Nanobody variants against an ArsR-type protein

The target is an HTH arsR-type domain-containing protein from Pseudomonadota.

Target sequence: MQIDLLQANARAASALLKSLANPDRLLLLCQLVGGERTVTELENLTAIHQPTLSQQLGVLRNEGLVDTRRDGKWMYYRVAREEVLILLDALHGIYCKTAPGPGPAA

Starting nanobody, numbered sequentially rather than by an antibody scheme: EVQLVESGGGVVQPGGSLRLSCAASGFTSIILGMYWYRQAAGIERELIARIGLFGTTHYVDSVKGRFTISRDNSENTMYLQMNSLRAEDTGLYYCAAVPAPDLFVPGGYYWGQGTLVTVSS

Computed backbone of the complex, before any changes:
Amino acid sequence: MQIDLLQANARAASALLKSLANPDRLLLLCQLVGGERTVTELENLTAIHQPTLSQQLGVLRNEGLVDTRRDGKWMYYRVAREEVLILLDALHGIYCKTAPGPGPAA
Amino acid sequence: EVQLVESGGGVVQPGGSLRLSCAASGFTSIILGMYWYRQAAGIERELIARIGLFGTTHYVDSVKGRFTISRDNSENTMYLQMNSLRAEDTGLYYCAAVPAPDLFVPGGYYWGQGTLVTVSS
């Protein structure tokens, strides 16, 4: 009974990590945790072009990490699970240990 | 306009305490990491503490147990409580912040102007 819950939790954690294990998806999620974006905005912000952009957004949507909202003629993508923000915060802590320090412009 | 403004620096005797603040304003996106750096004369700026959005902290060994970083996300303000101050803690203390969209972007963080801490007898 406890072992079944342990194994289920490990499988769920593994699935979440697999959904994030792609550079394009990580970049897309970084843009989306700060607020909703259209597909055009995401293409401009990330330089991920079609058809790859739609493919990666589809993966995120199918895994439930993002969802969509319509506002008039615009379709917005947004982060659907708080776990994304928690994991990106942790990745930030790992990769930005020595944050570059741009001085004032000379 | 995006700004980070440090305050709370001053002159203190060894063994004393100071509390630094960093107020962030003008950010339109969520701030992930916030950082305290210090720079002593003739030395490169060094990271001394960082705090994530959800309160995860990291300290360099030289301040561990003496300094405590915290943040108030509702006010976009970070603090550094500095206890048991030593002469080697003297320096200019800088705040830095990274908003979420800039997590992987080189140069995607913001710096304050610094607040001076002097620990002397």

All structures and outcomes here are computed predictions, and none comes from a laboratory measurement.

1. What happens when the binder swaps leucine 32 to phenylalanine, phenylalanine 54 to tyrosine and proline 101 to phenylalanine? Predicted affinity falls, so the starting design remains the current lead. Its Leu32 (CDR1) rests against target Asp89 and His92, its Phe54 (CDR2) covers target Leu85, Ile86 and Asp89, and its Pro101 (CDR3) grazes target Cys30 and Gln31. Larger side chains may crowd these helical surfaces, but the variant cannot be placed reliably.

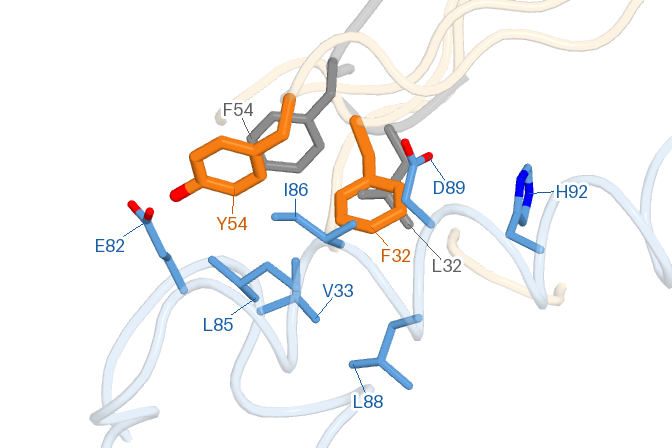
Phenylalanine 54 to tyrosine and leucine 32 to phenylalanine, with old side chains gray, new ones orange, and target residues including Leu85, Asp89 and His92 blue. Throughout, dashed lines are the polar contacts of just the one model drawn; the text goes by what most predictions agree on, which may be fewer bonds.

2. How do proline 101 to glycine, leucine 103 to isoleucine and tyrosine 109 to leucine fare in CDR3? The variant underperforms in silico and is dropped. In the current lead, Leu103 nestles among target Cys30, Leu88 and His92, while Tyr109 meets target Ala99. The new contacts are uncertain; a looser backbone or reshaped packing could be responsible.

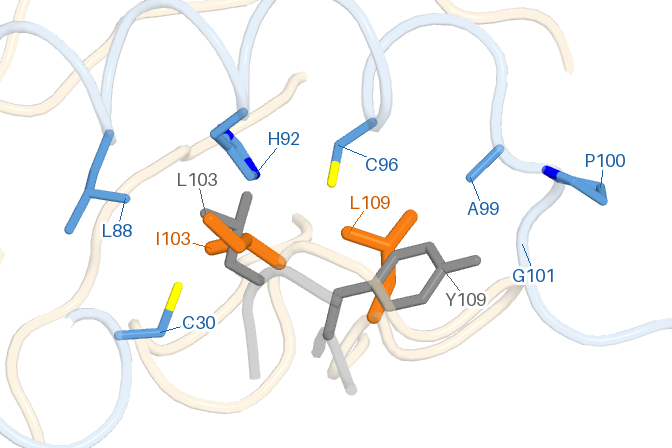
Leucine 103 to isoleucine and tyrosine 109 to leucine, with target Cys30, Leu88, His92 and Ala99.

3. What does phenylalanine 104 to tyrosine do alone? The predicted effect is negative. Binder Phe104, in CDR3, lies against Leu26 and Cys30 on a target helix. Tyrosine adds a hydroxyl that may be costly to bury in this nonpolar patch, though no dependable complex emerges to confirm that.

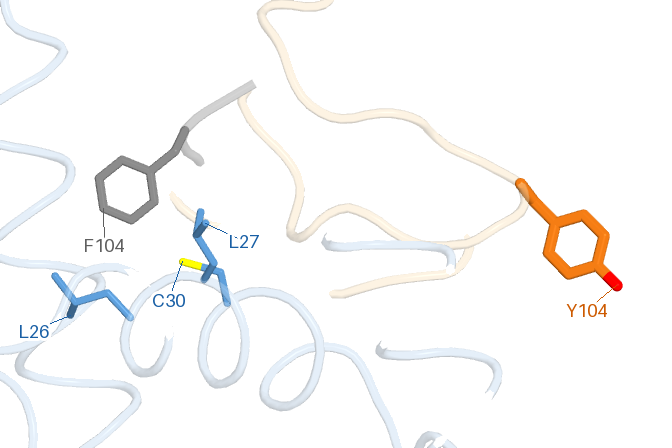
Phenylalanine 104 to tyrosine, overlaid on the earlier pose beside target Leu26, Leu27 and Cys30.

4. And phenylalanine 104 to valine? This is a predicted loss, and the binder's placement becomes uncertain. Valine is nonpolar but short and branched near the backbone, so it may not reach target Leu26 and Cys30 as the ring does.

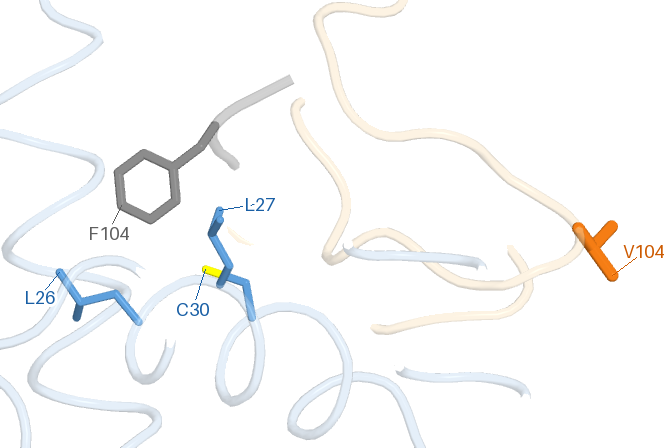
Phenylalanine 104 to valine, overlaid on the earlier pose beside target Leu26, Leu27 and Cys30.

5. What about phenylalanine 104 to leucine? The variant is inferior by the score, so Phe104 stays. Leucine reaches farther than valine, yet gives no trustworthy fit against target Leu26 and Cys30. Together, these single swaps suggest that the patch prefers a flat ring without a polar tip.

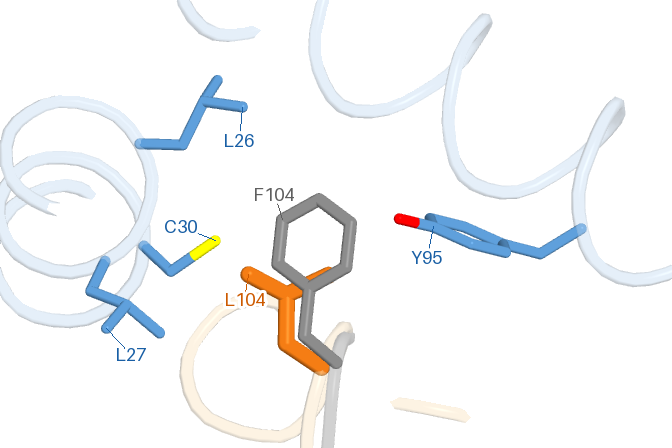
Phenylalanine 104 to leucine, with target Leu26, Leu27, Cys30 and Tyr95.

6. What follows from tyrosine 109 to tryptophan? Predicted affinity rises, and this variant becomes the current lead. The CDR3 side chain meets Ala99 in a target loop both before and after, while elsewhere the backbone of binder Phe54 gains a hydrogen bond to target Asp89. The broader ring may cover the loop better and subtly reseat the binder.

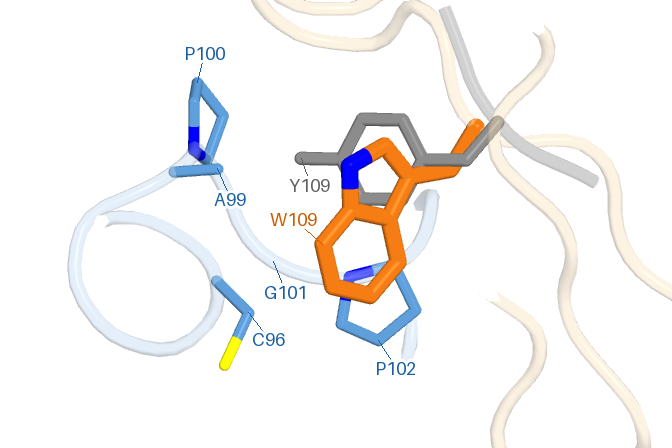
Tyrosine 109 to tryptophan, with target Cys96, Ala99 and Pro100.

7. How does CDR1 take serine 29 to tyrosine, glycine 33 to tyrosine and tyrosine 35 to isoleucine? The predicted loss is large, and the swaps are discarded. Binder Ser29 and Gly33 only brush target Gly34 and His92, respectively, whereas binder Tyr35 presses against that histidine and hydrogen-bonds to it. Isoleucine cannot supply this bond, and the new rings may lack room, but no reliable structure separates these explanations.

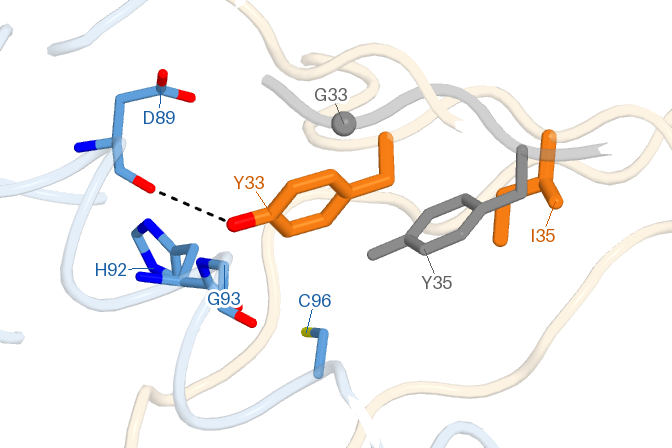
Glycine 33 to tyrosine and tyrosine 35 to isoleucine, with target Asp89, His92 and Cys96.

8. How does CDR3 take valine 98 to histidine, proline 99 to arginine and proline 101 to alanine? The predicted gain is large, and all three swaps enter the current lead. Binder His98 keeps valine's packing against target His92 and adds a hydrogen bond to it. Binder Arg99, like the proline, has no lasting target contact, and Ala101 preserves a backbone hydrogen bond to target Gln31. Elsewhere, binder Ile30 gains contact with target Gly34 and binder Tyr37 bonds to target Thr98, while binder Tyr35 loses its bond to target His92. The histidine pairing is a plausible contributor, but removing the prolines may also relax the loop.

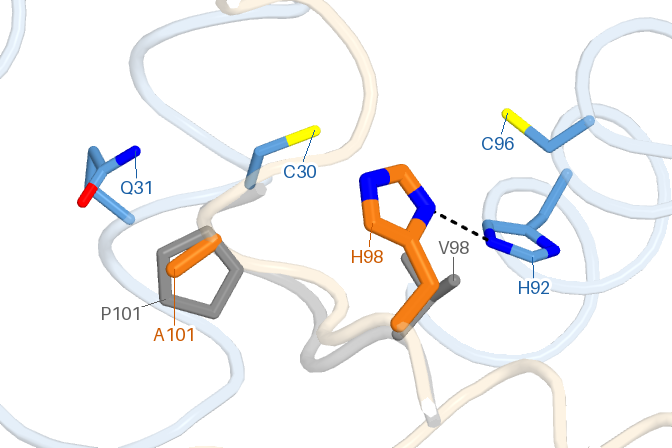
Proline 101 to alanine and valine 98 to histidine, with target Cys30, Gln31, His92 and Cys96.

9. What comes of tyrosine 35 to glutamate? Predicted affinity falls sharply, and Tyr35 is kept. In the current lead, it leans on target His92 and hydrogen-bonds to the backbone of target Cys96. Glutamate merely skims target Cys96 through Ala99, and binder Tyr37 loses its bond to target Thr98. New packing by binder Tyr94, His98 and Trp109 apparently cannot replace a ring that offers both surface and a hydrogen-bond donor.

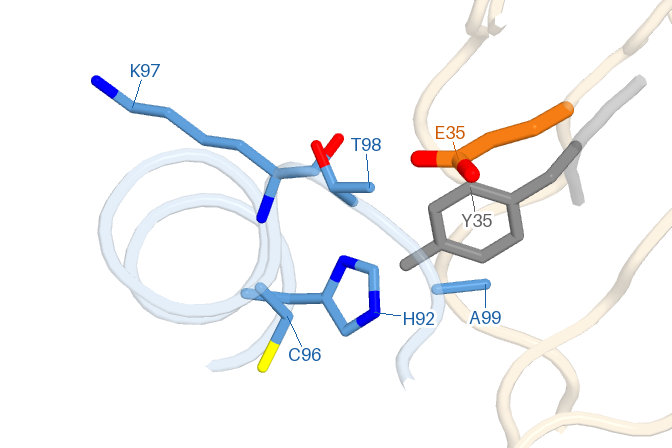
Tyrosine 35 to glutamate, with target His92 and Cys96 through Ala99.

10. What is the effect of leucine 103 to isoleucine alone? It underperforms the current lead in silico. Isoleucine still touches target Cys30 and His92 but no longer reaches Leu88, suggesting that its earlier branch point fits less well between the helices. Binder Tyr37 also loses its bond to target Thr98, and binder Trp109 its contact with target Cys96.

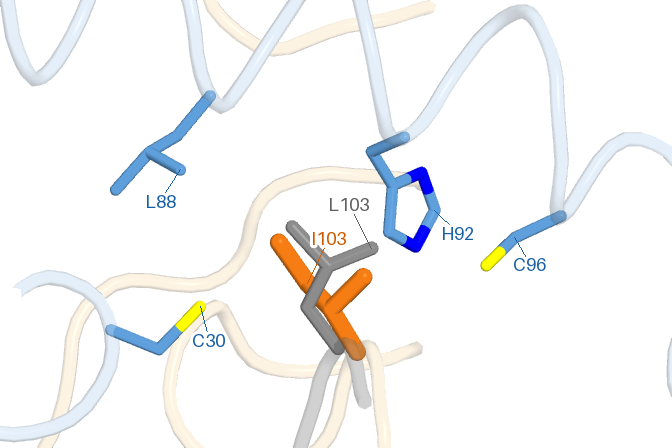
Leucine 103 to isoleucine, with target Cys30, Leu88, His92 and Cys96.

11. How do arginine 50 to glutamine, glycine 52 to lysine and phenylalanine 104 to tyrosine combine? The predicted effect is strongly negative, with no credible placement. In the current lead's CDR2, Arg50 lies along target Lys97 and Gly52 grazes target Asp89. Tyrosine at binder position 104 is already unfavorable alone; shortening Arg50 or crowding the glycine's space may add to the cost.

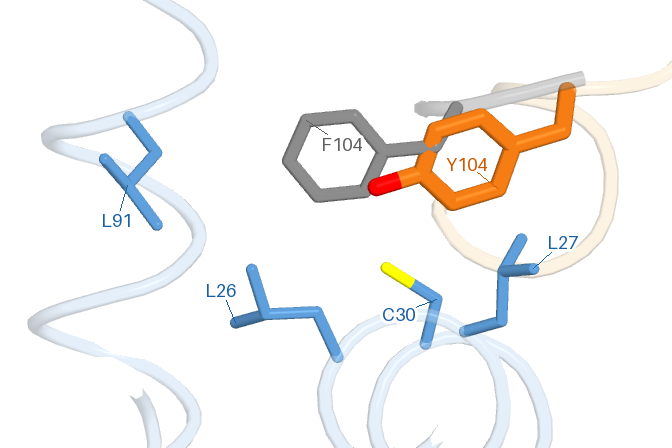
Phenylalanine 104 to tyrosine, overlaid on the earlier pose with target Leu26, Cys30 and Leu91.

12. What does arginine 50 to threonine change? Predicted affinity falls, so Arg50 stays. Threonine scarcely reaches target Lys97, and binder Tyr37 loses its bond to target Thr98, although binder His98 picks up contact with target Cys96. Since arginine and lysine are both positive, arginine's value probably lies in its long packing surface.

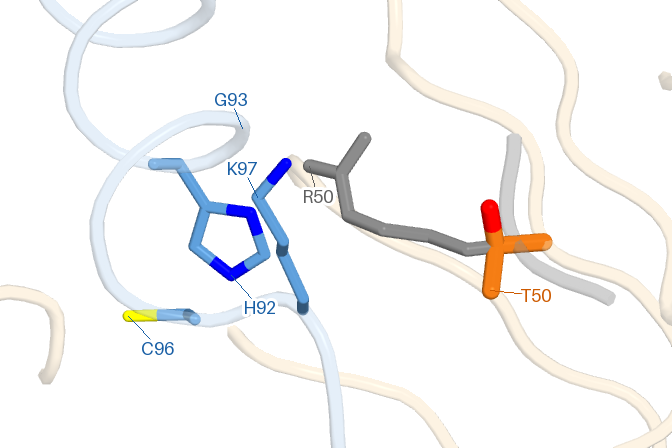
Arginine 50 to threonine, with target His92, Cys96 and Lys97.

13. What results from glycine 52 to serine, alanine 101 to arginine and phenylalanine 104 to histidine? The variant is far inferior by the score and is set aside. The swaps add a side chain near target Asp89, put bulk and charge where the binder's backbone bonds to target Gln31, and offer target Leu26 and Cys30 a polar ring. Any could interfere, and the modelled arrangement is too uncertain to say which.

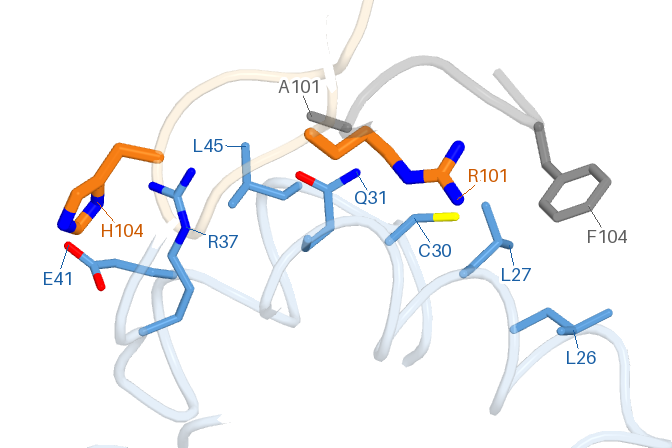
Phenylalanine 104 to histidine and alanine 101 to arginine, overlaid on the earlier pose with target Leu26, Cys30 and Gln31.

14. What if the swaps are histidine 98 to valine, arginine 99 to serine and tryptophan 109 to tyrosine? A large predicted loss leaves the current lead in place. Binder Val98 touches target His92 without a hydrogen bond, and binder Ser99 has no steady contact. Where Trp109 spans target Cys96, Thr98, Ala99 and Pro100, tyrosine retains only Pro100. Binder Tyr35 trades its bond with target Cys96 for one with His92, and framework Tyr37 loses its bonds to target Thr98 and Ala99. The hold on the target loop appears to loosen, though no swap is isolated.

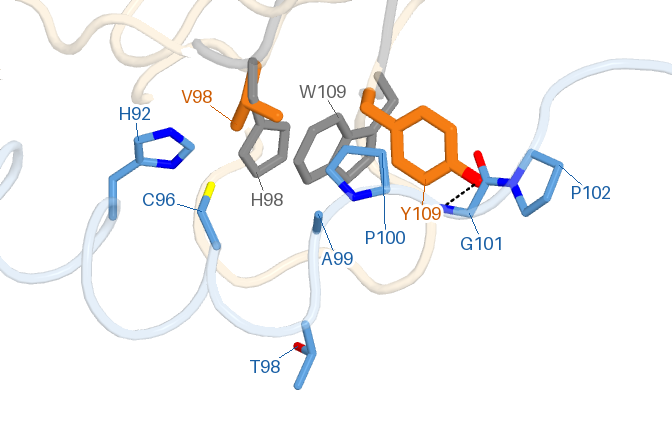
Tryptophan 109 to tyrosine and histidine 98 to valine, with target His92, Cys96, Thr98, Ala99 and Pro100.

15. How do isoleucine 30 to tryptophan, leucine 32 to lysine and phenylalanine 104 to tyrosine fare? They underperform by a wide margin in silico and are dropped. Binder Ile30 normally fits against target Gly34 and Leu85, and binder Leu32 against target Asp89 and His92. Lysine could in principle pair with that aspartate, but no reliable complex shows this. Added bulk, buried charge and the unfavorable tyrosine are all possible causes.

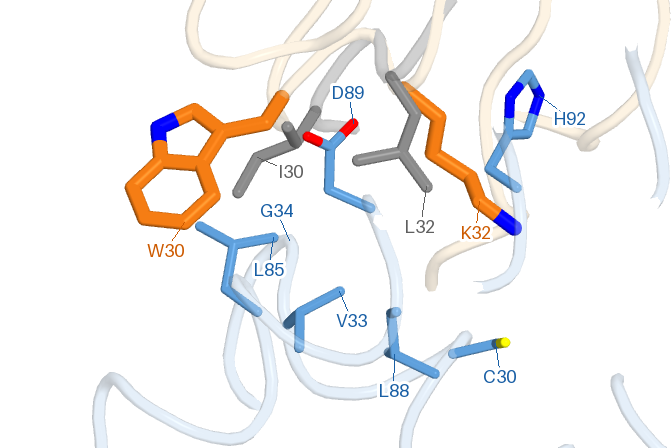
Leucine 32 to lysine and isoleucine 30 to tryptophan, overlaid on the earlier pose with target Gly34, Leu85, Asp89 and His92.

16. What about leucine 53 to lysine, phenylalanine 54 to leucine and phenylalanine 104 to isoleucine? Predicted affinity drops steeply, and the new contacts are unresolved. The current lead keeps Leu53 and Phe54, which both cover target Leu85 and bond through their backbones to target Asp89. Adding charge there while removing the rings at binder positions 54 and 104 probably erodes nonpolar packing.

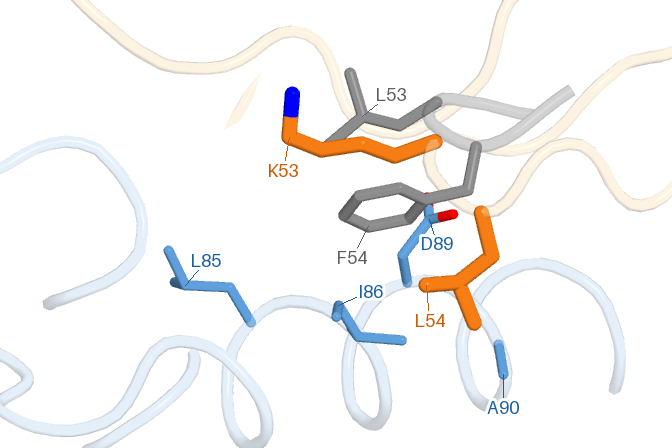
Phenylalanine 54 to leucine and leucine 53 to lysine, with target Leu85, Ile86 and Asp89.

17. What does tryptophan 109 to isoleucine do? Its predicted effect is strongly negative. Isoleucine retains contact with target Pro100 but gives up Cys96, Thr98 and Ala99. As in variant 14, binder Tyr35 shifts its bond from target Cys96 to His92, and binder Tyr37 loses its bonds to the target loop. One swap suffices here, suggesting that the broad tryptophan ring holds this loop within reach of the tyrosines.

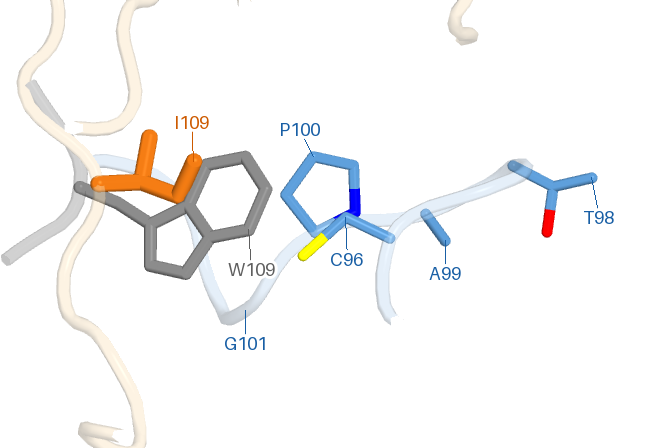
Tryptophan 109 to isoleucine, with target Cys96, Thr98, Ala99 and Pro100.

The best design overall is variant 8, which far outperforms the start in silico and has a confidently predicted interface. It carries valine 98 to histidine, proline 99 to arginine, proline 101 to alanine and tyrosine 109 to tryptophan.

Final sequence: EVQLVESGGGVVQPGGSLRLSCAASGFTSIILGMYWYRQAAGIERELIARIGLFGTTHYVDSVKGRFTISRDNSENTMYLQMNSLRAEDTGLYYCAAHRAADLFVPGGWYWGQGTLVTVSS

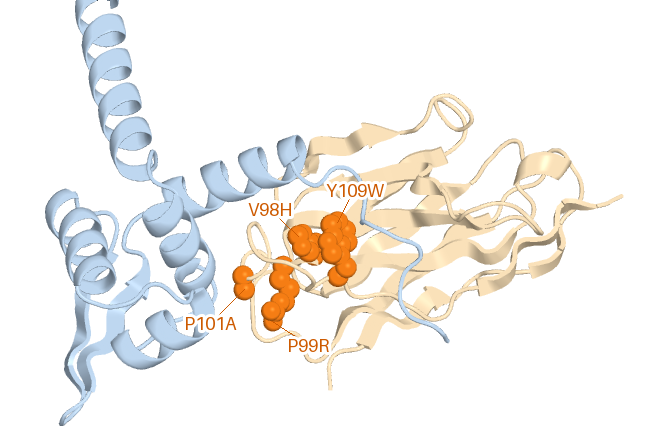
The whole final complex, with the target pale blue, the binder pale orange and side chains that differ from the start as orange spheres.

Against the target's helices, the predictions favor closely fitted nonpolar side chains: phenylalanine at binder position 104 for target Leu26 and Cys30, and leucine at 103 to reach target Leu88. Binder Ile30, Leu32, Leu53 and Phe54 cover the target surface from Leu85 to His92, though they are tested only in combined swaps. Around target His92, the favored design uses rings that both pack and hydrogen-bond, binder Tyr35 and His98, the latter introduced together with Arg99 and Ala101.

Along the adjoining target stretch from Cys96 to Pro100, the predictions favor a broad tryptophan at binder position 109, a long arginine at 50, and intact hydrogen bonds from binder Tyr35 and Tyr37. They argue against polar or nonaromatic replacements at 104, isoleucine at 103, glutamate at 35, and smaller side chains at 50 or 109. More tentatively, they discourage adding bulk at binder Gly33 and Gly52 or charge at Leu32 and Leu53.